# Notebook: a nanobody against an Hpt domain-containing protein

The surface under study was a patch of helices, joined by a short loop and a stretch near the target's C-terminal end. It mixed greasy side chains with acidic and basic ones. The target was an Hpt domain-containing protein from Lachnospiraceae; such domains typically relay phosphate through a histidine. The binder was a nanobody, which met this patch with its three CDR loops and part of its framework.

All structures and all outcomes below were computed; nobody measured binding.

Target sequence: MLLKECYDSFGGSYETIMQRLPREETVKKFALKFLSDPSFGDLHKALECGDYERAFLAAHSLKGVSSNLAFARLSISSGELTELLRDRESRIPDEESCRELFERVTTDYEAVTKALMELEQNSEADV

Starting nanobody: QVKLQESGGGLVQPGGSLRLSCASSVPISDSARLGWYRQAPGKQRELVAGIINGPVTYYADSVKGRFTISRDDAKNTVFLQMNSLTTEDTAVYYCNAKGSSDDDDYDYWGQGTQVTVSS

Folding the sequences together gives this model.
């Protein structure tokens, strides 16, 4: 799988990330480290516990990492969830809205991780 | 060091099922990635199934719909349920655990368990 095809498959911006990092090898290295980023797991755990403060922090971190790696679609969906959870004054977010946005984040996250795992597998086969 | 120990392999007829287990000496709740790989004779090791950061699972196209990866954090064990087995599934199966992005040294492999699908 080519790196551009990988980015295209999950709605990432290959053009954007290549402007930020000079070599595809470097982009690939940092993108693959995303498979070990804890933000999605932390978000999932926080929402299961109803800990919306921690959920906000995790969603915000996921948005930030996704934006830095030019995972545009995931950055947008995690950003929307971040804004839902960015409630001051102890408001509890609407549970149906939170579930819907988290499902969207999960879908986008799965697309990213599937493509990155295929990219990683192909690289290991070349060695 | 971390020890991963696979079990549950064996000889099975085509169409049969096996359940593999991978016991870990450390909490698997701290692993960012858990996976099952396989290596057939003369072939390169390939990823079969994985769990990434909670509920996210991955399956290779060749096993999708037939294999199910799962975890039990309380028992520190990862499972691979393998149904509708064919001779193409014959391989040594390896368990793997990888840490978060902050721990680049956390990449551990089991010793492997043989699965043989033959009439």
């Amino acid at each position: 799988m080519l790196l551009k095809e990988c980015y295209d498959s999950f709605g990432g911006s290959y053009e954007t990330i290549m402007q930020r990092l000079p070599r595809e090898e470097t982009v690939k290295k940092f993108a693959l480290k995303f498979l070990s980023d804890p933000s999605f797991g932390d978000l999932h755990k926080a929402l299961e516990c109803g800990d919306y403060e921690r959920a906000f922090l995790a969603a915000h971190s996921l948005k930030g990492v996704s934006s830095n790696l030019a995972f545009a679609r995931l950055s947008i969906s995690s950003g929307e969830l971040t804004e839902l959870l960015r409630d001051r004054e102890s408001r509890i977010p609407d549970e149906e809205s939170c579930r819907e946005l988290f499902e969207r984040v999960t879908t986008d996250y799965e697309a990213v991780t599937k493509a990155l795992m295929e990219l990683e597998q192909n690289s290991e086969a070349d060695v | 060091q971390v020890k991963l120990q696979e079990s549950g392999g064996g000889l099975v007829q085509p169409g049969g099922s096996l359940r593999l287990s991978c016991a870990s000496s450390v909490p698997i709740s701290d692993s960012a990635r858990l996976g099952w790989y396989r290596q057939a004779p003369g072939k390169q090791r390939e990823l079969v199934a994985g769990i990434i950061n909670g509920p996210v699972t991955y399956y290779a196209d060749s096993v999708k719909g037939r294999f199910t990866i799962s975890r039990d954090d309380a028992k520190n064990t990862v499972f691979l349920q393998m149904n509708s087995l064919t001779t193409e599934d014959t391989a040594v199966y390896y368990c793997n655990a990888k840490g978060s992005s902050d721990d680049d040294d956390y990449d551990y492999w089991g010793q492997g368990t043989q699965v043989t699908v033959s009439s």

Numbering runs straight along each chain. In the starting model, the binder's R33 paired with the target's E120, N53 hydrogen-bonded to Y109, and V56 lay against F40. This design was the first incumbent, meaning the best so far, against which each variant was compared.

## R33→M with I52→Y

R33, in CDR1, lay against the target's L35 and formed a salt bridge with E120. I52, in CDR2, touched M117. So, the R33→M, I52→Y variant versus the incumbent: it was predicted to bind far weaker, and the incumbent stayed. The model gave no trustworthy placement for either new side chain. Methionine cannot pair with an acid, so the lost charge pairing may have contributed, though tyrosine's extra bulk changed at the same time.

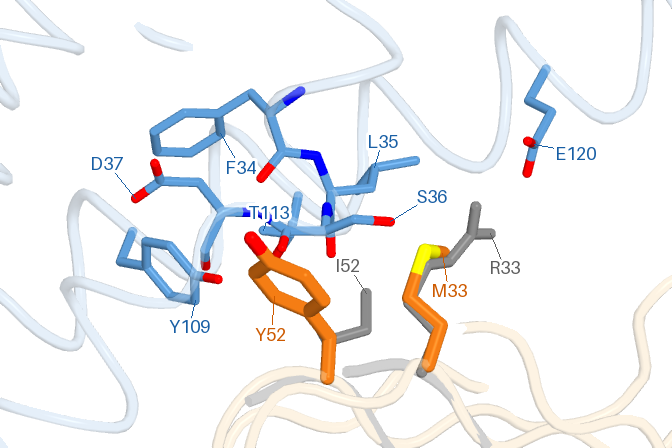
R33→M and I52→Y, with the old side chains gray, the new ones orange and target residues including L35, Y109, T113 and E120 blue. Only one of the repeated predictions is pictured each time, with dashes for its possible hydrogen bonds; some don't hold up in repeat predictions, and the text doesn't count them.

## A32→E with G99→I

A32, in CDR1, sat against the target's S36. G99, in CDR3, held the same serine through a backbone hydrogen bond. In the A32→E, G99→I variant, the bond with the target was predicted to be weaker than in the incumbent, which was kept. E32 still touched S36, but I99 made no lasting contact. The missing backbone bond probably mattered, since isoleucine's side chain offered no polar replacement.

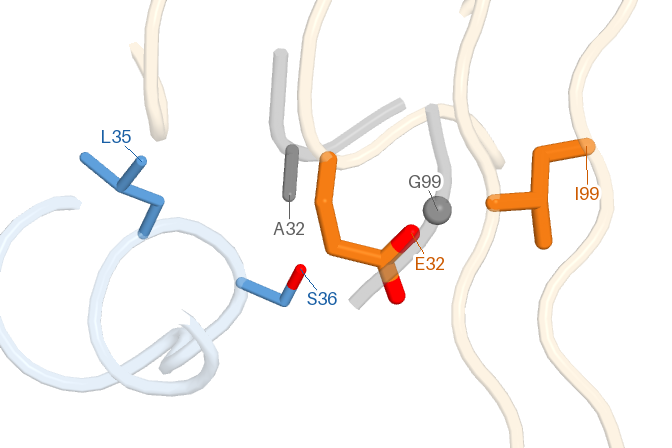
A32→E and G99→I beside the target's L35 and S36.

## I52→V with Y58→H

Both positions are in CDR2. I52 touched the target's M117, and Y58 lay over K114 and M117. With I52→V and Y58→H engineered into this binder, the target was expected to find it a tighter partner, and the variant became the incumbent. V52 now reached Y109, T113 and M117. H58 touched E110, T113, K114 and M117 and hydrogen-bonded to T113, while the binder's D105 paired with K33. Histidine's polar ring suits such a mixed surface, which may explain part of the gain; the two mutations were not separated.

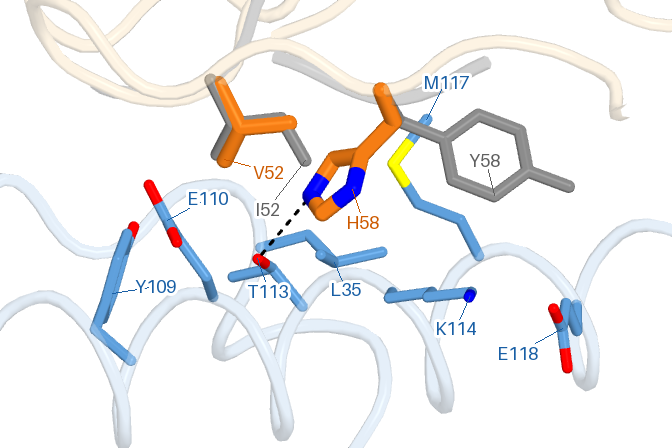
I52→V and Y58→H among target residues including Y109, E110, T113, K114 and M117.

## S31→I with R33→Q

S31, in CDR1, had no lasting contact with the target. R33 still lay on L35 and paired with E120. So, the S31→I, R33→Q variant versus the incumbent: the two were predicted to bind about the same, and the incumbent was retained. I31 remained without a steady contact. Q33 kept L35 and exchanged the salt bridge for a hydrogen bond to E120. A polar, uncharged side chain apparently served nearly as well here, perhaps helped by new hydrogen bonds from H58 to the backbone of K114 and from the backbone of S100 to S36.

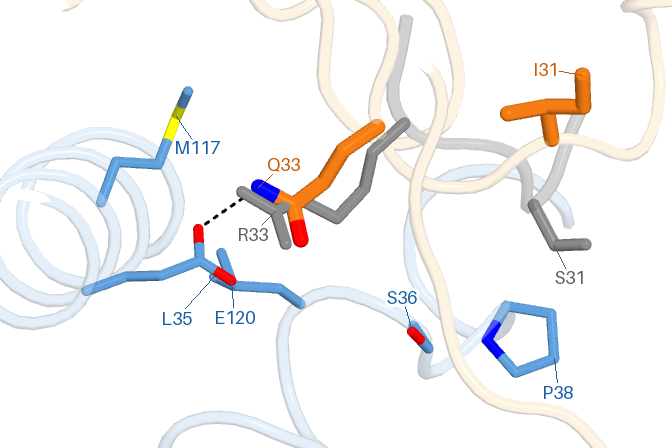
S31→I and R33→Q near the target's L35, S36, P38, M117 and E120.

## R33→S with S100→D

R33 held the same two target contacts as before, L35 and E120. S100, in CDR3, only grazed K33 and S36. In the R33→S, S100→D variant, the bond with the target was predicted to be stronger than in the incumbent, and both mutations were carried forward. S33 kept L35 but gave up E120. The binder's Y37 now lay against E120 and hydrogen-bonded to the backbone of M117, and H58 bonded to the backbone of K114 while leaving the M117 side chain. The shorter serine may have made room for Y37. D100 still had only a glancing contact, with S36, so its share is unclear.

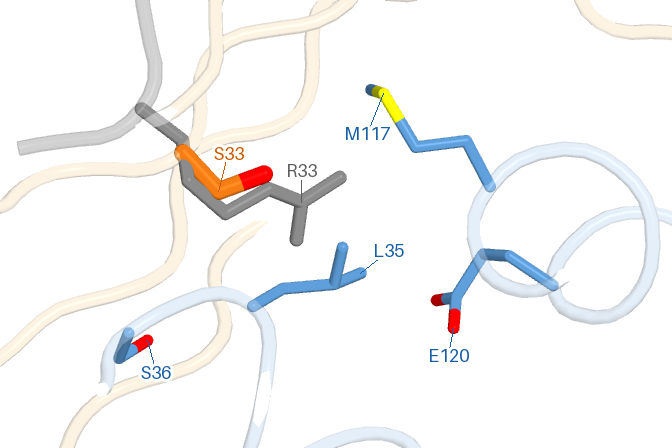
R33→S near the target's L35, S36, M117 and E120.

## S33→N with P55→E

S33 touched the target's L35, and P55, in CDR2, rested on H44. With S33→N and P55→E engineered into this binder, the target was predicted to find it a much looser partner, and the incumbent stood. Neither new side chain was placed with confidence, so the contacts cannot explain the loss. Swapping nonpolar proline for charged glutamate is one plausible cause.

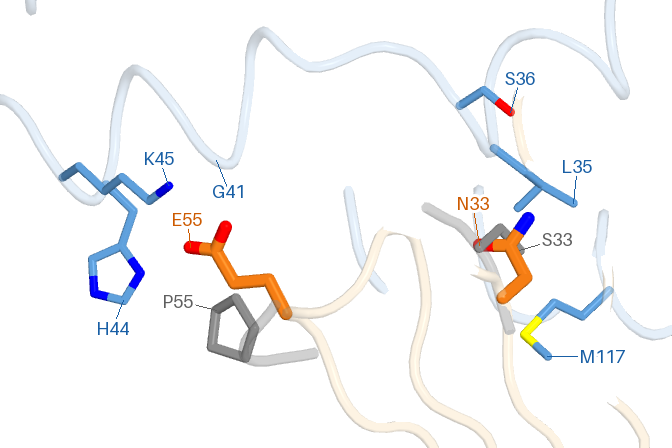
S33→N and P55→E near the target's L35, S36, G41, H44, K45 and M117.

## S33→L with D107→R

S33 again lay on the target's L35. D107, in CDR3, sat close to E120, acid facing acid. So, the S33→L, D107→R variant versus the incumbent: it was modelled as binding far weaker, and was set aside. The new contacts looked good on their own: L33 reached L35 and M117, and R107 formed a salt bridge with E120. But Y37 lost both its contacts, with M117 and E120, and the binder's W109 came off E120. Leucine's greater size may have disturbed that neighborhood.

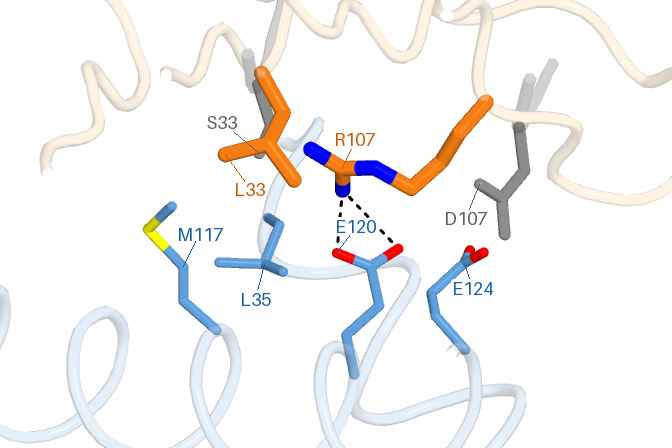
S33→L and D107→R near the target's L35, M117, E120 and E124.

## V56→Y with K98→T

V56, in CDR2, lay against the target's F40 and Y109. K98, in CDR3, touched L35 and formed a salt bridge with E120. In the V56→Y, K98→T variant, the bond with the target was predicted to be far weaker than in the incumbent, which remained in place. Neither replacement had a reliable position. Threonine has no charge to offer E120, a likely but unisolated part of the loss.

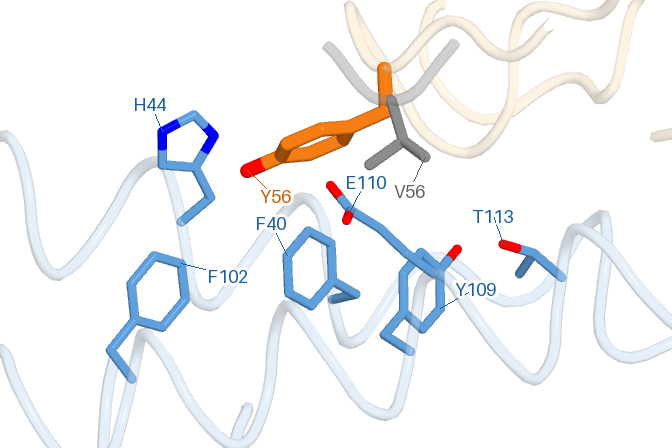
V56→Y near target residues including F40, H44, Y109, E110 and T113.

## G35→Y with K98→L

G35, in CDR1, only grazed the target's M117, while K98 held L35 and E120 as before. With G35→Y and K98→L engineered into this binder, the target was expected to find it a far looser partner, and the incumbent was unchanged. The model could not settle either side chain. Leucine could still suit L35, but not pair with E120; tyrosine also put a large ring where glycine had none.

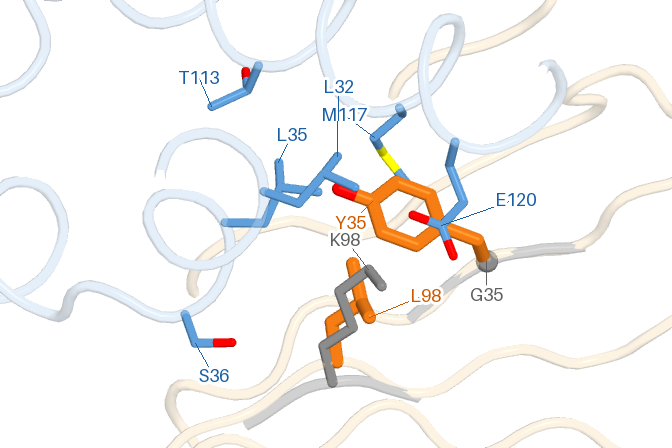
G35→Y and K98→L near target residues including L35, M117 and E120.

## V56→R with K98→S

V56 touched the target's F40 and Y109, and K98 again paired with E120. So, the V56→R, K98→S variant versus the incumbent: a far weaker binder, by prediction, and not adopted. R56 kept F40 and gained a salt bridge with E110, and S98 hydrogen-bonded to E120. H58 lost its bond to the backbone of K114. The new charge pair evidently did not compensate, perhaps because the one at E120 had gone.

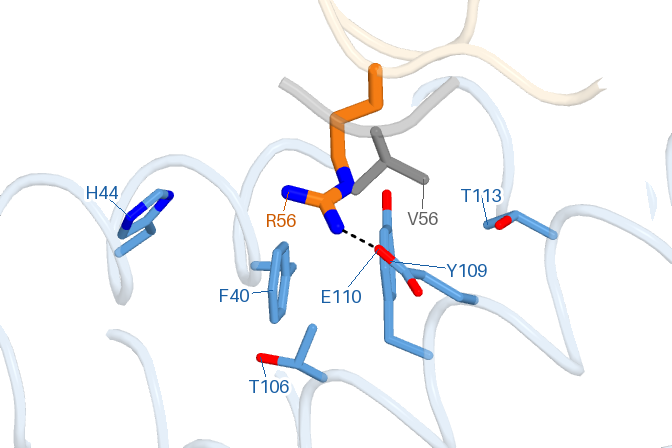
V56→R near target residues including F40, H44, Y109, E110 and T113.

## G35→R with D107→N

G35 had its slight contact with the target's M117, and D107 its uneasy closeness to E120. In the G35→R, D107→N variant, the bond with the target was modelled as far weaker than in the incumbent, which was kept. R35 lay on M117 and paired with E120, yet S33 left L35 and Y37 lost M117 and E120. N107 made no steady contact. A long side chain in place of glycine probably displaced these neighbors.

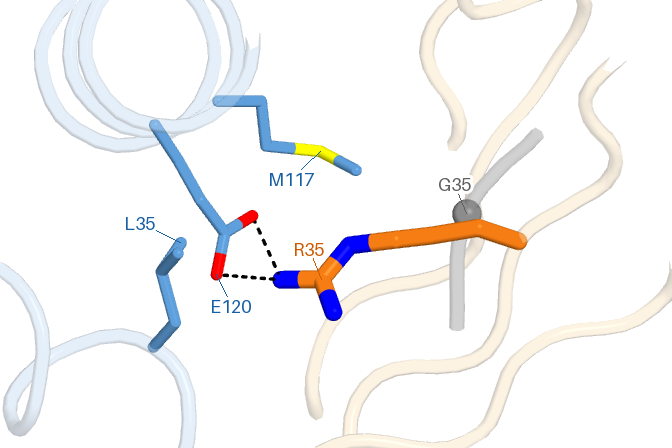
G35→R near the target's L35, M117 and E120.

## D30→I with N96→D

D30, in CDR1, formed a salt bridge with the target's K45. N96, in CDR3, had no steady contact. With D30→I and N96→D engineered into this binder, the target was predicted to find it a far looser partner, and the incumbent held. Neither new residue was placed reliably. Isoleucine cannot pair with a lysine, which may account for some of the loss.

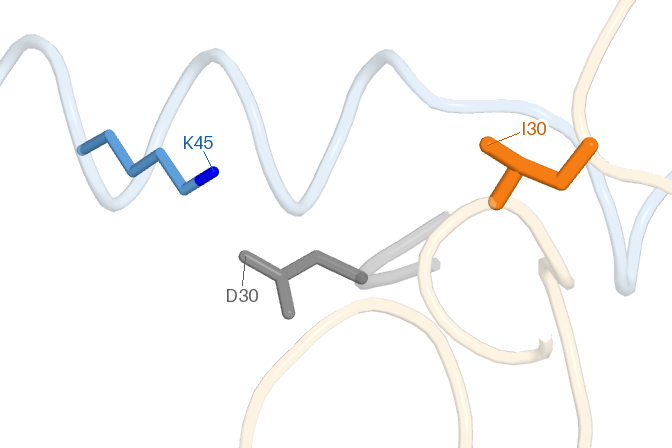
D30→I near the target's K45.

## S33→A with P55→V

S33 lay on the target's L35 and P55 on H44. So, the S33→A, P55→V variant versus the incumbent: it was predicted to bind tighter, and became the new incumbent. A33 kept L35, while V55 touched both F40 and H44. The binder's R45 gained a hydrogen bond to the backbone of E120 and N53 a contact with G41, though V52 lost M117. Nonpolar side chains facing L35 and F40 are a reasonable explanation, without dividing the credit.

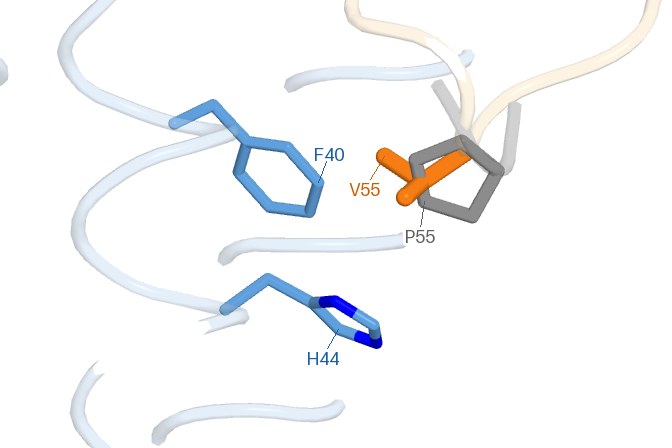
P55→V near the target's F40 and H44.

## V52→I with H58→Y

V52 touched the target's L35, Y109 and T113. H58 lay on E110, T113 and K114, with hydrogen bonds to T113 and the backbone of K114. In the V52→I, H58→Y variant, the bond with the target was predicted to be far weaker than in the incumbent, which stayed. This restored the starting pair in changed surroundings, but neither side chain found a dependable position. The loss of histidine's contacts may be responsible; the model does not show it directly.

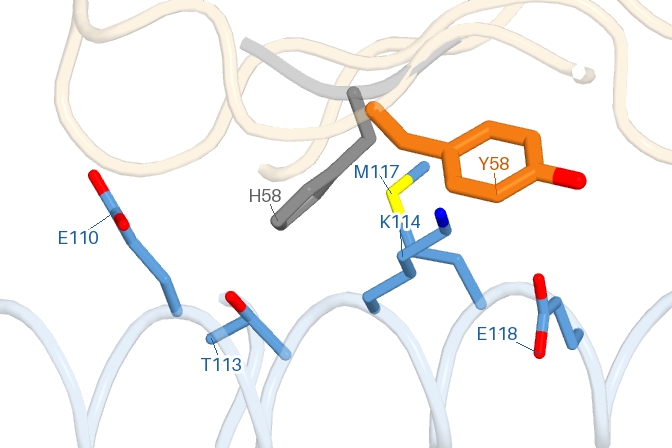
H58→Y near the target's E110, T113, K114, M117 and E118.

## N53→S with G99→N

N53, in CDR2, hydrogen-bonded to the target's Y109 and the backbone of D37, and touched G41. G99 just brushed S36. With N53→S and G99→N engineered into this binder, the target was expected to find it a looser partner, and the incumbent remained. S53 kept only Y109, and N99 still just brushed S36. S31 lost its bond to the backbone of S36, K98 left L35 and W109 left E120; V52 regained M117, and D100 gained K33 and a backbone bond to S36. Serine's shorter reach probably cost the contacts with D37 and G41.

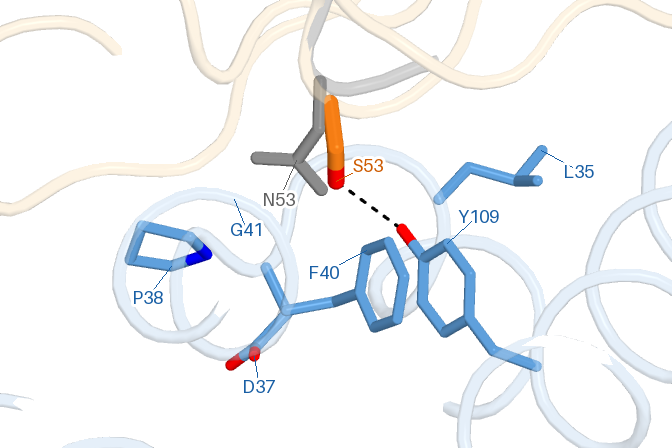
N53→S near target residues including L35, D37, F40, G41 and Y109.

## A33→I with G99→N

A33 touched the target's L35, and G99 brushed S36. So, the A33→I, G99→N variant versus the incumbent: it was predicted to bind far weaker, and was not carried forward. No trustworthy position emerged for either residue. Isoleucine is as nonpolar as L35, so size seems a likelier problem than polarity, though N99 may share the blame.

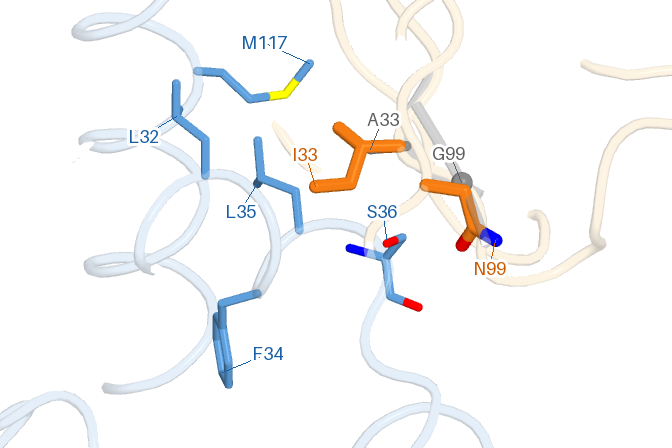
A33→I and G99→N near target residues including L35, S36 and M117.

## The final design

The last incumbent, carrying R33→A, I52→V, P55→V, Y58→H and S100→D, was the overall best, predicted to bind far tighter than the starting nanobody.

Final nanobody: QVKLQESGGGLVQPGGSLRLSCASSVPISDSAALGWYRQAPGKQRELVAGIVNGVVTHYADSVKGRFTISRDDAKNTVFLQMNSLTTEDTAVYYCNAKGDSDDDDYDYWGQGTQVTVSS

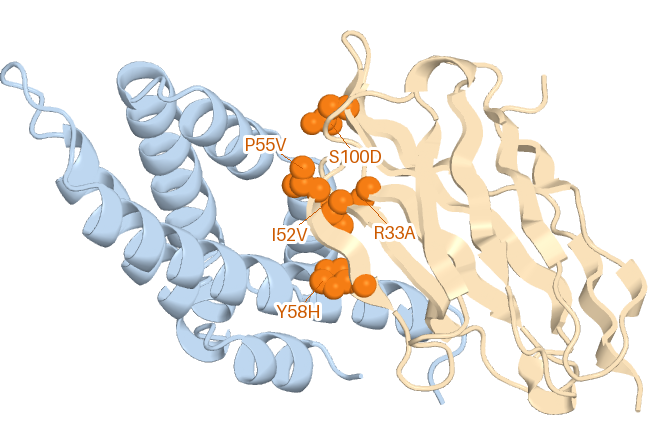
The whole final complex, with the target pale blue, the binder pale orange and the side chains that differ from the start shown as orange spheres.

## What this target wants from a binder

The predictions favor a small side chain at binder position 33, against the target's L35: serine and alanine each came with a gain. Arginine and glutamine were workable when they reached E120, but methionine, leucine, isoleucine and asparagine all appeared in much weaker variants, always alongside another mutation.

In CDR2, they favor valine at 52 and histidine at 58 as a pair, facing Y109, T113 and K114. Position 55 suits a small nonpolar residue near F40 and H44, and glutamate there looks risky. Asparagine at 53 is worth keeping for Y109, D37 and G41. Valine at 56 also looks best left alone, though both replacements coincided with the loss of K98.

Opposite E120, a lysine at 98 seems valuable: threonine, leucine and serine all accompanied large predicted losses, never in isolation. D30, which pairs with K45, deserves similar caution. Glycine is favored at 35, where tyrosine and arginine both fared badly, and tentatively at 99.

A new salt bridge is no guarantee. Arginines at 35, 56 and 107 each formed one, yet every variant containing them was predicted to be far weaker. For this surface, the predictions favor small, well-fitted side chains around L35 and F40, with the existing charge pairs at E120 and K45 left intact.